The target is a carboxypeptidase regulatory-like domain-containing protein from Oceanospirillales: MTSPMLLSGVGRLWWLSALMLIVTLMPVSELRASGPVGALVSGQVISSANQKPIPGLTVQLLHPQLGRSQPAVTDRNGFFTFYDIPQRDTPFYLEILWGKEPVYRDQVLIRQDQVALPVIQL

The starting design is a 64-residue minibinder: MSEDEFAKFYADEMQEANSKFLKEWRKKNKGKSPGKDMSDEDFDEFMDFMDEAREKFFKSGKWQ

This is the structural model for those sequences.
Amino acid sequence: MTSPMLLSGVGRLWWLSALMLIVTLMPVSELRASGPVGALVSGQVISSANQKPIPGLTVQLLHPQLGRSQPAVTDRNGFFTFYDIPQRDTPFYLEILWGKEPVYRDQVLIRQDQVALPVIQL
Amino acid sequence: MSEDEFAKFYADEMQEANSKFLKEWRKKNKGKSPGKDMSDEDFDEFMDFMDEAREKFFKSGKWQ
């Protein structure tokens, strides 16, 4: 009998240890990716000439260290919303494009969970 | 597609539509700014154009 497949419970425990190693190689950062809740940032864009909301504008946030946010587009009422923006003590820049033409750039502070920007007149 | 991919795709489509309207508008309004110099009539046409672009985008299903 040369089939001692019952090298026994030791072999079984060894596989469990291997699984523990594989689990510990999974990035713990996934479990800690739930850090501070990102900010909700909203605003509205209207025309200074007629006070009507301006739809279809591209809006982005930029931060020197974080880069660009995903773009938002103003809706029928001129509103835009960004979700999950990291809070920082250093200013972001809010940029607005009409088509491909930049029409607005200003600094904004995002230091709380919800930021409602002042109405933006173009 | 993911939320991030949708946001970029939608923004690109709306930016392209907006740019098309502006190109035509600027042929008749050289040297003017759309934020300050667009007439009320042209602005209403812009709003209608962008509403149509938005409707076409969602009806097209391209983002799915």

The binder sets two helices and their connecting loop against a surface of strands and loops. Helix 1 runs past the target's Q70, P71 and V73 toward G99, K100 and E101. Helix 2 covers the target's K52, I54 and P55 and reaches R76, while the target's W98 lies between the helices. All structures here are models, so every effect on binding is a prediction, not a measurement. Each variant is compared with the template, the best design up to that point.

## Variant 1: M14→K

M14→K, in helix 1, comes out far behind in the prediction. The methionine rests against the target's V73, and with lysine the complex has no reliable placement. The likely cost is bringing a charge onto a nonpolar surface.

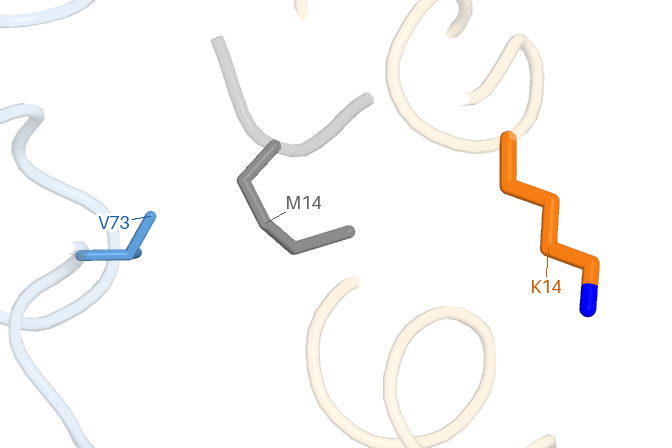
M14→K near the target's V73, overlaid on the template's pose, with the old side chain gray, the new one orange and target residues blue. Here and below, any dashes link polar atoms that lie close in one sampled model; the discussion ignores those that don't recur across predictions.

## Variant 2: F46→M

The prediction puts F46→M, in helix 2, far behind. The phenylalanine lies against the target's P55 and W98, whereas the methionine variant finds no convincing pose. Methionine is hydrophobic too, but a flexible chain probably cannot replace a flat ring against proline and tryptophan.

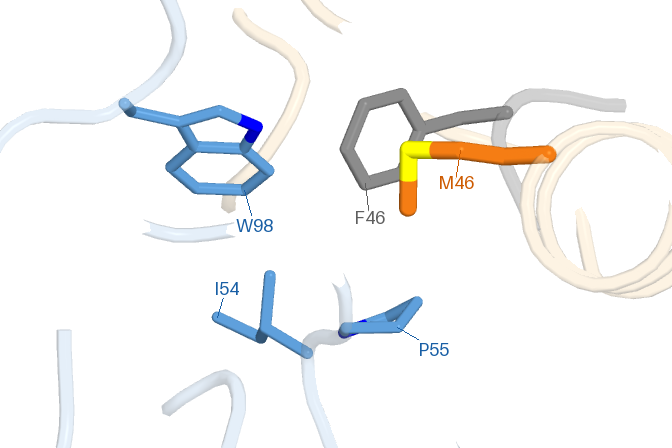
F46→M with the target's I54, P55 and W98.

## Variant 3: R54→F

R54→F, in helix 2, comes out ahead in the prediction. The arginine sits near the target's R76, positive beside positive. Phenylalanine instead fits against the target's P55, G56, D75 and R76. Elsewhere, binder M50 gains contact with target P55, and binder S19 loses its hydrogen bond to the backbone of target K100. Relief of repulsion and added packing probably both help. The template now carries F54.

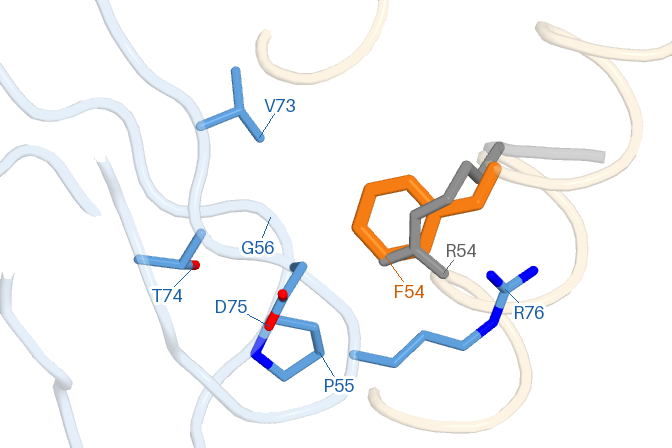
R54→F with the target's P55, G56, V73, T74, D75 and R76.

## Variant 4: A11→R

With A11→R, in helix 1, the design falls far behind in the prediction. Alanine meets the target's P71 with only a methyl group, and arginine leaves the binding mode uncertain. The helix presumably passes too close here for a long, charged side chain.

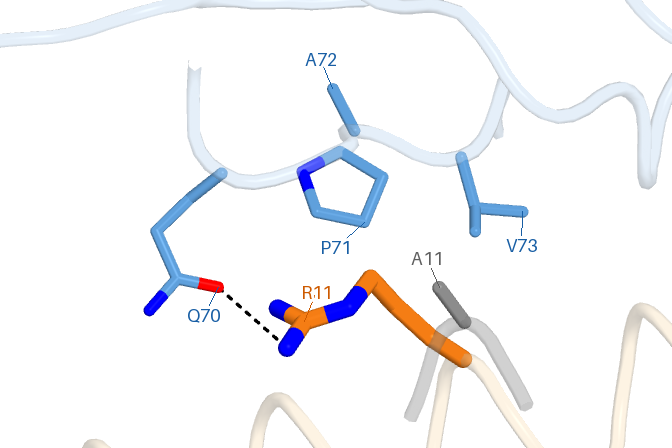
A11→R with the target's Q70, P71, A72 and V73.

## Variant 5: L22→Q

L22→Q, in helix 1, ends up far behind in the prediction. Leucine covers part of the target's W98, and the glutamine variant cannot be placed with confidence. The side chains are similar in size, which suggests that a polar amide is a poor partner for this part of the ring.

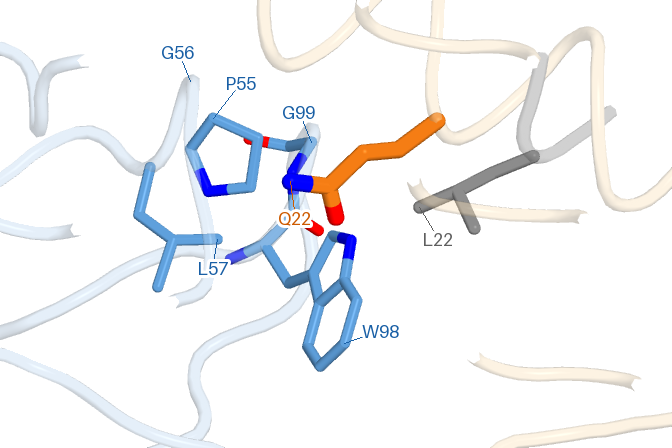
L22→Q on the template's pose, with the target's P55, G56, L57, W98 and G99.

## Variant 6: E55→G

For E55→G, in helix 2, the predicted result is far behind the template. Glutamate and glycine alike only graze the target's R76, so the contacts do not explain the loss. Glycine may destabilize the helix, or the negative charge may help at a distance.

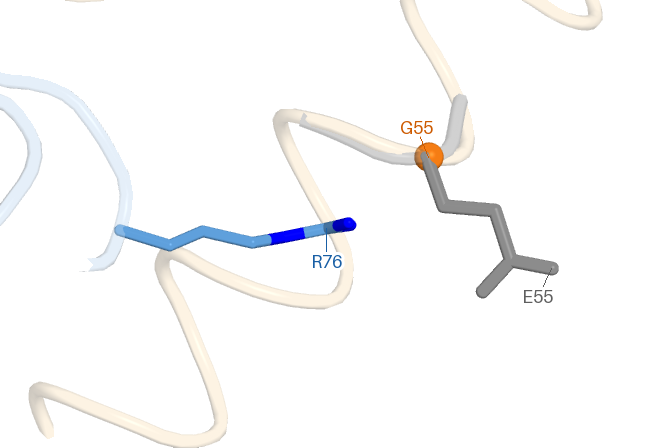
E55→G near the target's R76, with the template laid onto the variant's pose.

## Variant 7: M14→F

M14→F comes out far behind in the prediction. Where methionine touches the target's V73, phenylalanine yields no dependable pose. Since lysine also fares badly, this helix 1 position seems to need a side chain that is both nonpolar and slender enough to adapt.

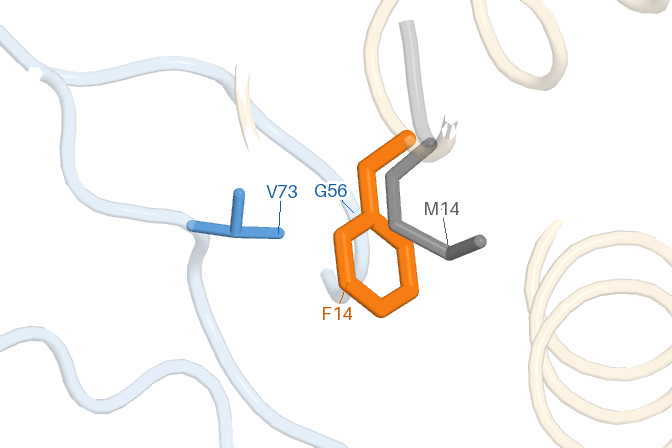
M14→F on the template's pose, with the target's G56 and V73.

## Variant 8: F54→P

The prediction leaves F54→P far behind. The ring's contacts with the target's P55, G56, D75 and R76 disappear, and proline makes no lasting ones of its own. Binder F43 also loses touch with target W98. Proline lacks the backbone NH that a helix needs, so distortion of helix 2 may add to the lost packing.

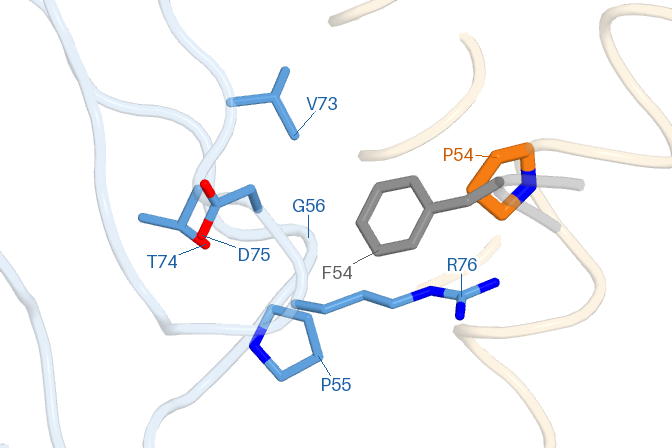
F54→P with the target's P55, G56, V73, T74, D75 and R76.

## Variant 9: R26→A

R26→A, in helix 1, lands far behind in the prediction. The arginine forms a salt bridge with the target's E101, which alanine cannot do, and the variant has no trustworthy pose. That charge pair probably secures this end of the helix.

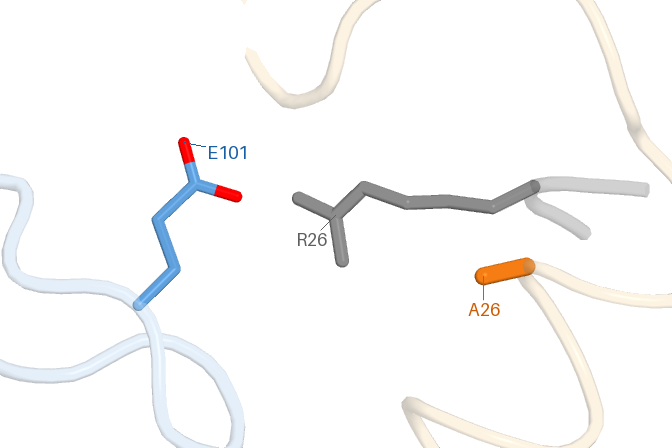
R26→A on the template's pose, with the target's E101.

## Variant 10: Y10→L

Substituting Y10→L in helix 1 puts the design far behind in the prediction. Tyrosine joins binder M14 against the target's V73, but with leucine the docking becomes uncertain. Leucine may lack the reach or breadth of the aromatic ring.

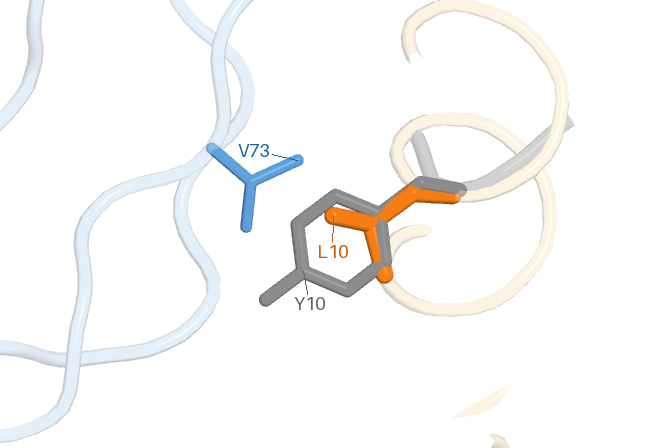
Y10→L on the template's pose, with the target's V73.

## Variant 11: Q15→V

Q15→V, in helix 1, trails far behind in the prediction. Glutamine lies along the target's G99 and K100 and hydrogen-bonds to the backbone of G99. The valine variant settles into no clear pose, plausibly because its short, branched side chain cannot make that bond and suits a helix less well.

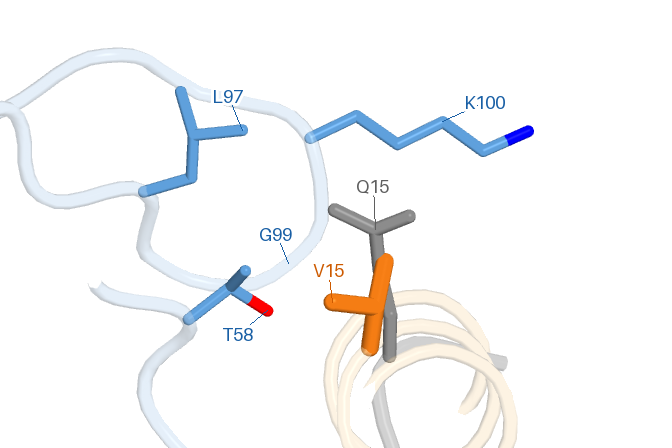
Q15→V on the template's pose, with the target's T58, L97, G99 and K100.

## Variant 12: S19→P

In the prediction, S19→P comes out far behind. Serine only brushes the target's G99 and K100 in this template, yet proline leaves no credible pose. With little contact to lose, the likelier cause is a kink in the middle of helix 1.

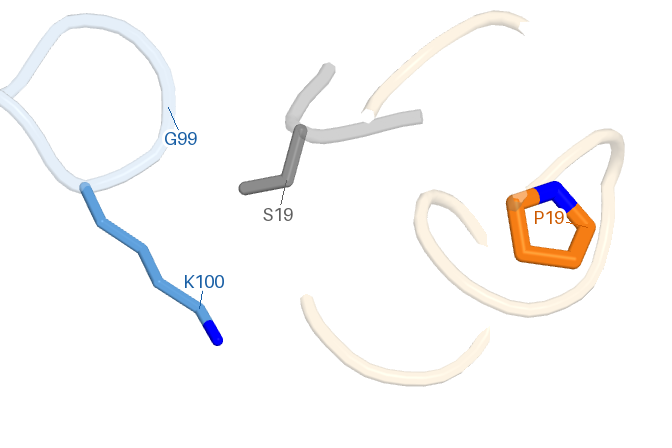
S19→P on the template's pose, with the target's G99 and K100.

## Variant 13: A11→V

A11→V comes out behind in the prediction. Valine keeps alanine's contact with the target's P71 and also reaches A72 and V73, but the pose shifts and binder D4 loses contact with target Q70. Together with the arginine result, this suggests that extra bulk here displaces helix 1, even when it touches more of the target.

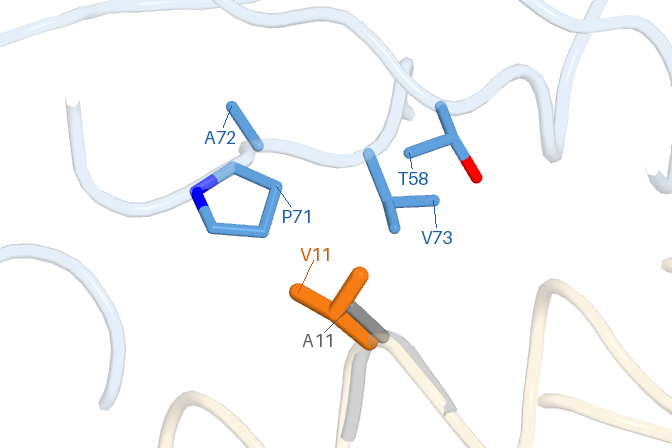
A11→V with the target's T58, P71, A72 and V73, the template laid onto the variant's pose.

## Variant 14: F43→I

The substitution F43→I, in helix 2, drops far behind in the prediction. Phenylalanine spans the target's K52, I54 and W98, and no reliable pose emerges with isoleucine. The smaller, branched side chain probably cannot bridge that surface.

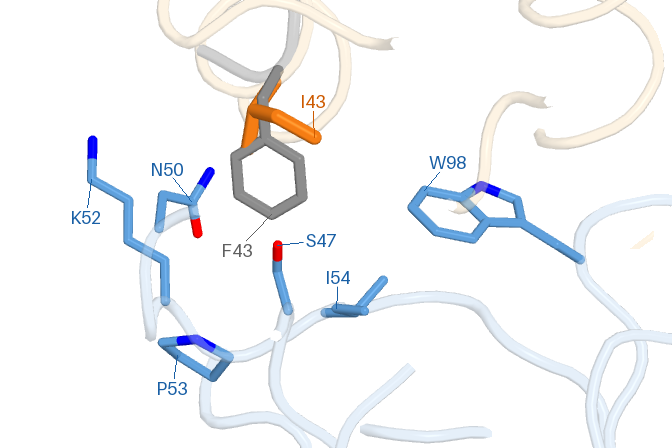
F43→I on the template's pose, with the target's S47, N50, K52, P53, I54 and W98.

## Variant 15: P34→D

P34→D, in the connecting loop, is predicted to come out far behind. Proline sits against the target's W98, while aspartate leaves the binder's placement in doubt. It likely loosens the loop and brings a negative charge close to both the tryptophan and the target's E101.

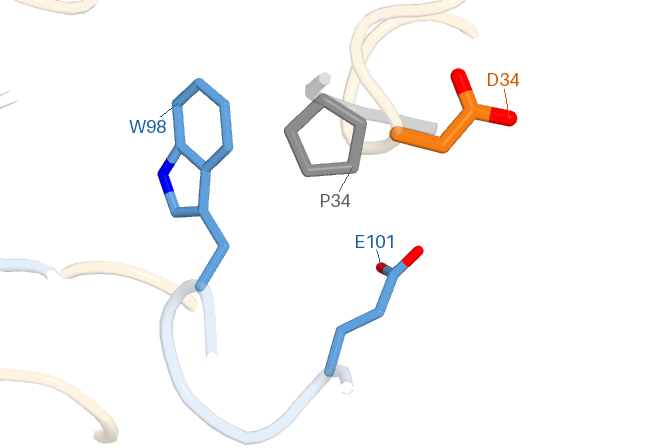
P34→D on the template's pose, with the target's W98 and E101.

## Variant 16: F46→L

F46→L finishes behind in the prediction. Leucine retains phenylalanine's contact with the target's P55 but not with W98. Binder D40 gains a hydrogen bond to target N50 and a contact with K52, and binder M47 reaches target R76. However, binder N18 no longer rests on target W98, nor binder F54 on target R76. As with methionine, hydrophobicity alone seems not to replace the ring.

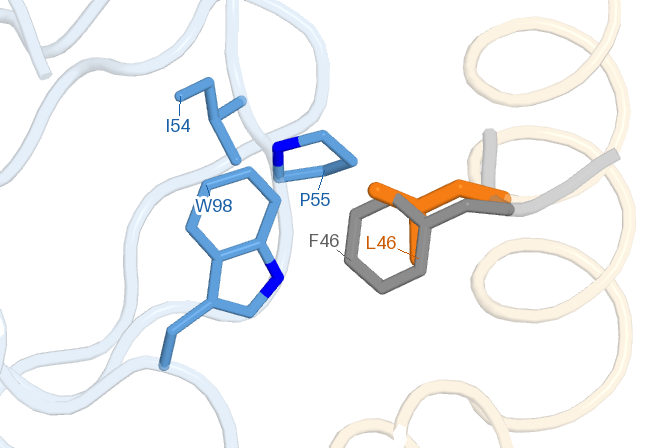
F46→L with the target's I54, P55 and W98.

## Variant 17: G35→V

The prediction places G35→V, in the connecting loop, ahead. Glycine scarcely reaches the target's W98 and L122, whereas valine nestles against both and against V103. It appears to cover a hydrophobic patch that glycine leaves open. V35 joins F54 in the template.

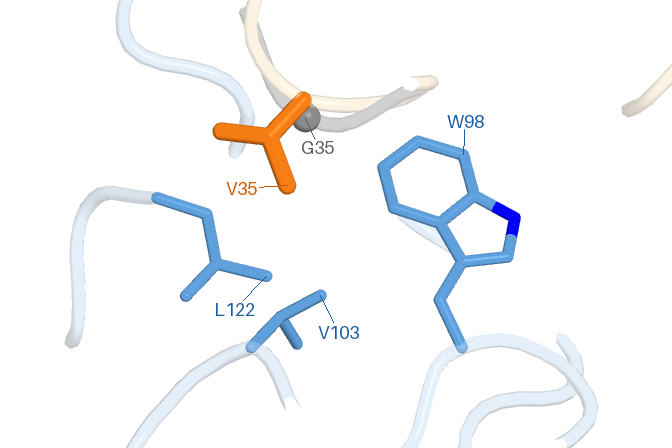
G35→V with the target's W98, V103 and L122.

## Variant 18: K8→E

K8→E, in helix 1, comes out far behind in the prediction. Lysine makes only glancing contact with the target's Q70 and P71, yet the glutamate variant has no secure pose. The contacts offer no explanation, though the charge reversal could unsettle the already acidic start of the binder.

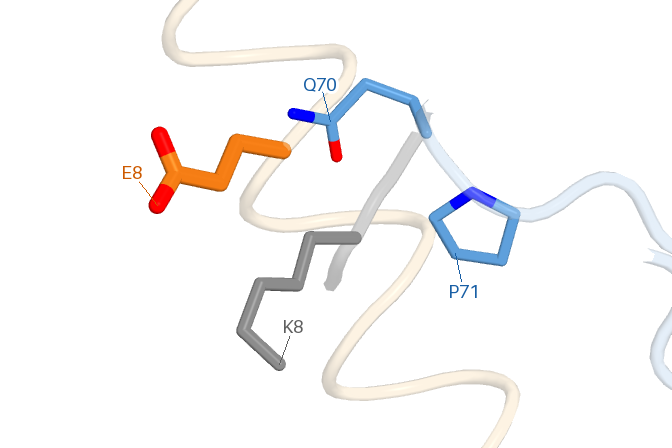
K8→E on the template's pose, with the target's Q70 and P71.

## The final design

The best design combines R54→F and G35→V: MSEDEFAKFYADEMQEANSKFLKEWRKKNKGKSPVKDMSDEDFDEFMDFMDEAFEKFFKSGKWQ

It comes out far ahead of the starting design in the prediction, with a confidently modeled interface.

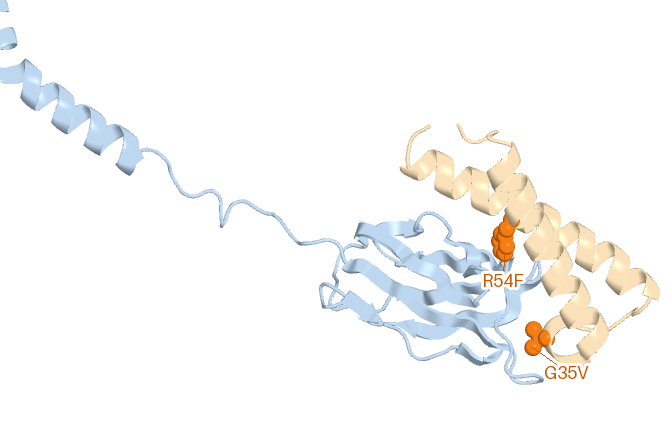
The final complex, with the target pale blue, the binder pale orange and the side chains that differ from the start as orange spheres.

## What this target wants

The predictions favor a nonpolar enclosure around the target's W98, supplied by binder L22, P34, V35, M38, F43 and F46. Aromatic rings are preferred at binder positions 43 and 46, and valine at 35 extends the cover to the target's V103 and L122. Beside the target's P55 and R76, phenylalanine at binder position 54 is favored over a positive charge.

Along helix 1, the models favor close fit: a small alanine at 11 against the target's P71, and tyrosine at 10 with a flexible methionine at 14 against its V73. They also favor keeping binder Q15 for its hydrogen bond to the target's G99 backbone, and binder R26 for its salt bridge with the target's E101. Binder N18 hydrogen-bonds to the target backbone, and binder D44 and D51 pair with target K52 and R76, though no substitution tests these.

The predictions argue against polar or charged groups at the nonpolar contacts, added bulk at binder positions 11 and 14, and proline or glycine within the helices. Even binder K8 and E55, which hardly meet the target, are not safe to change on that basis alone.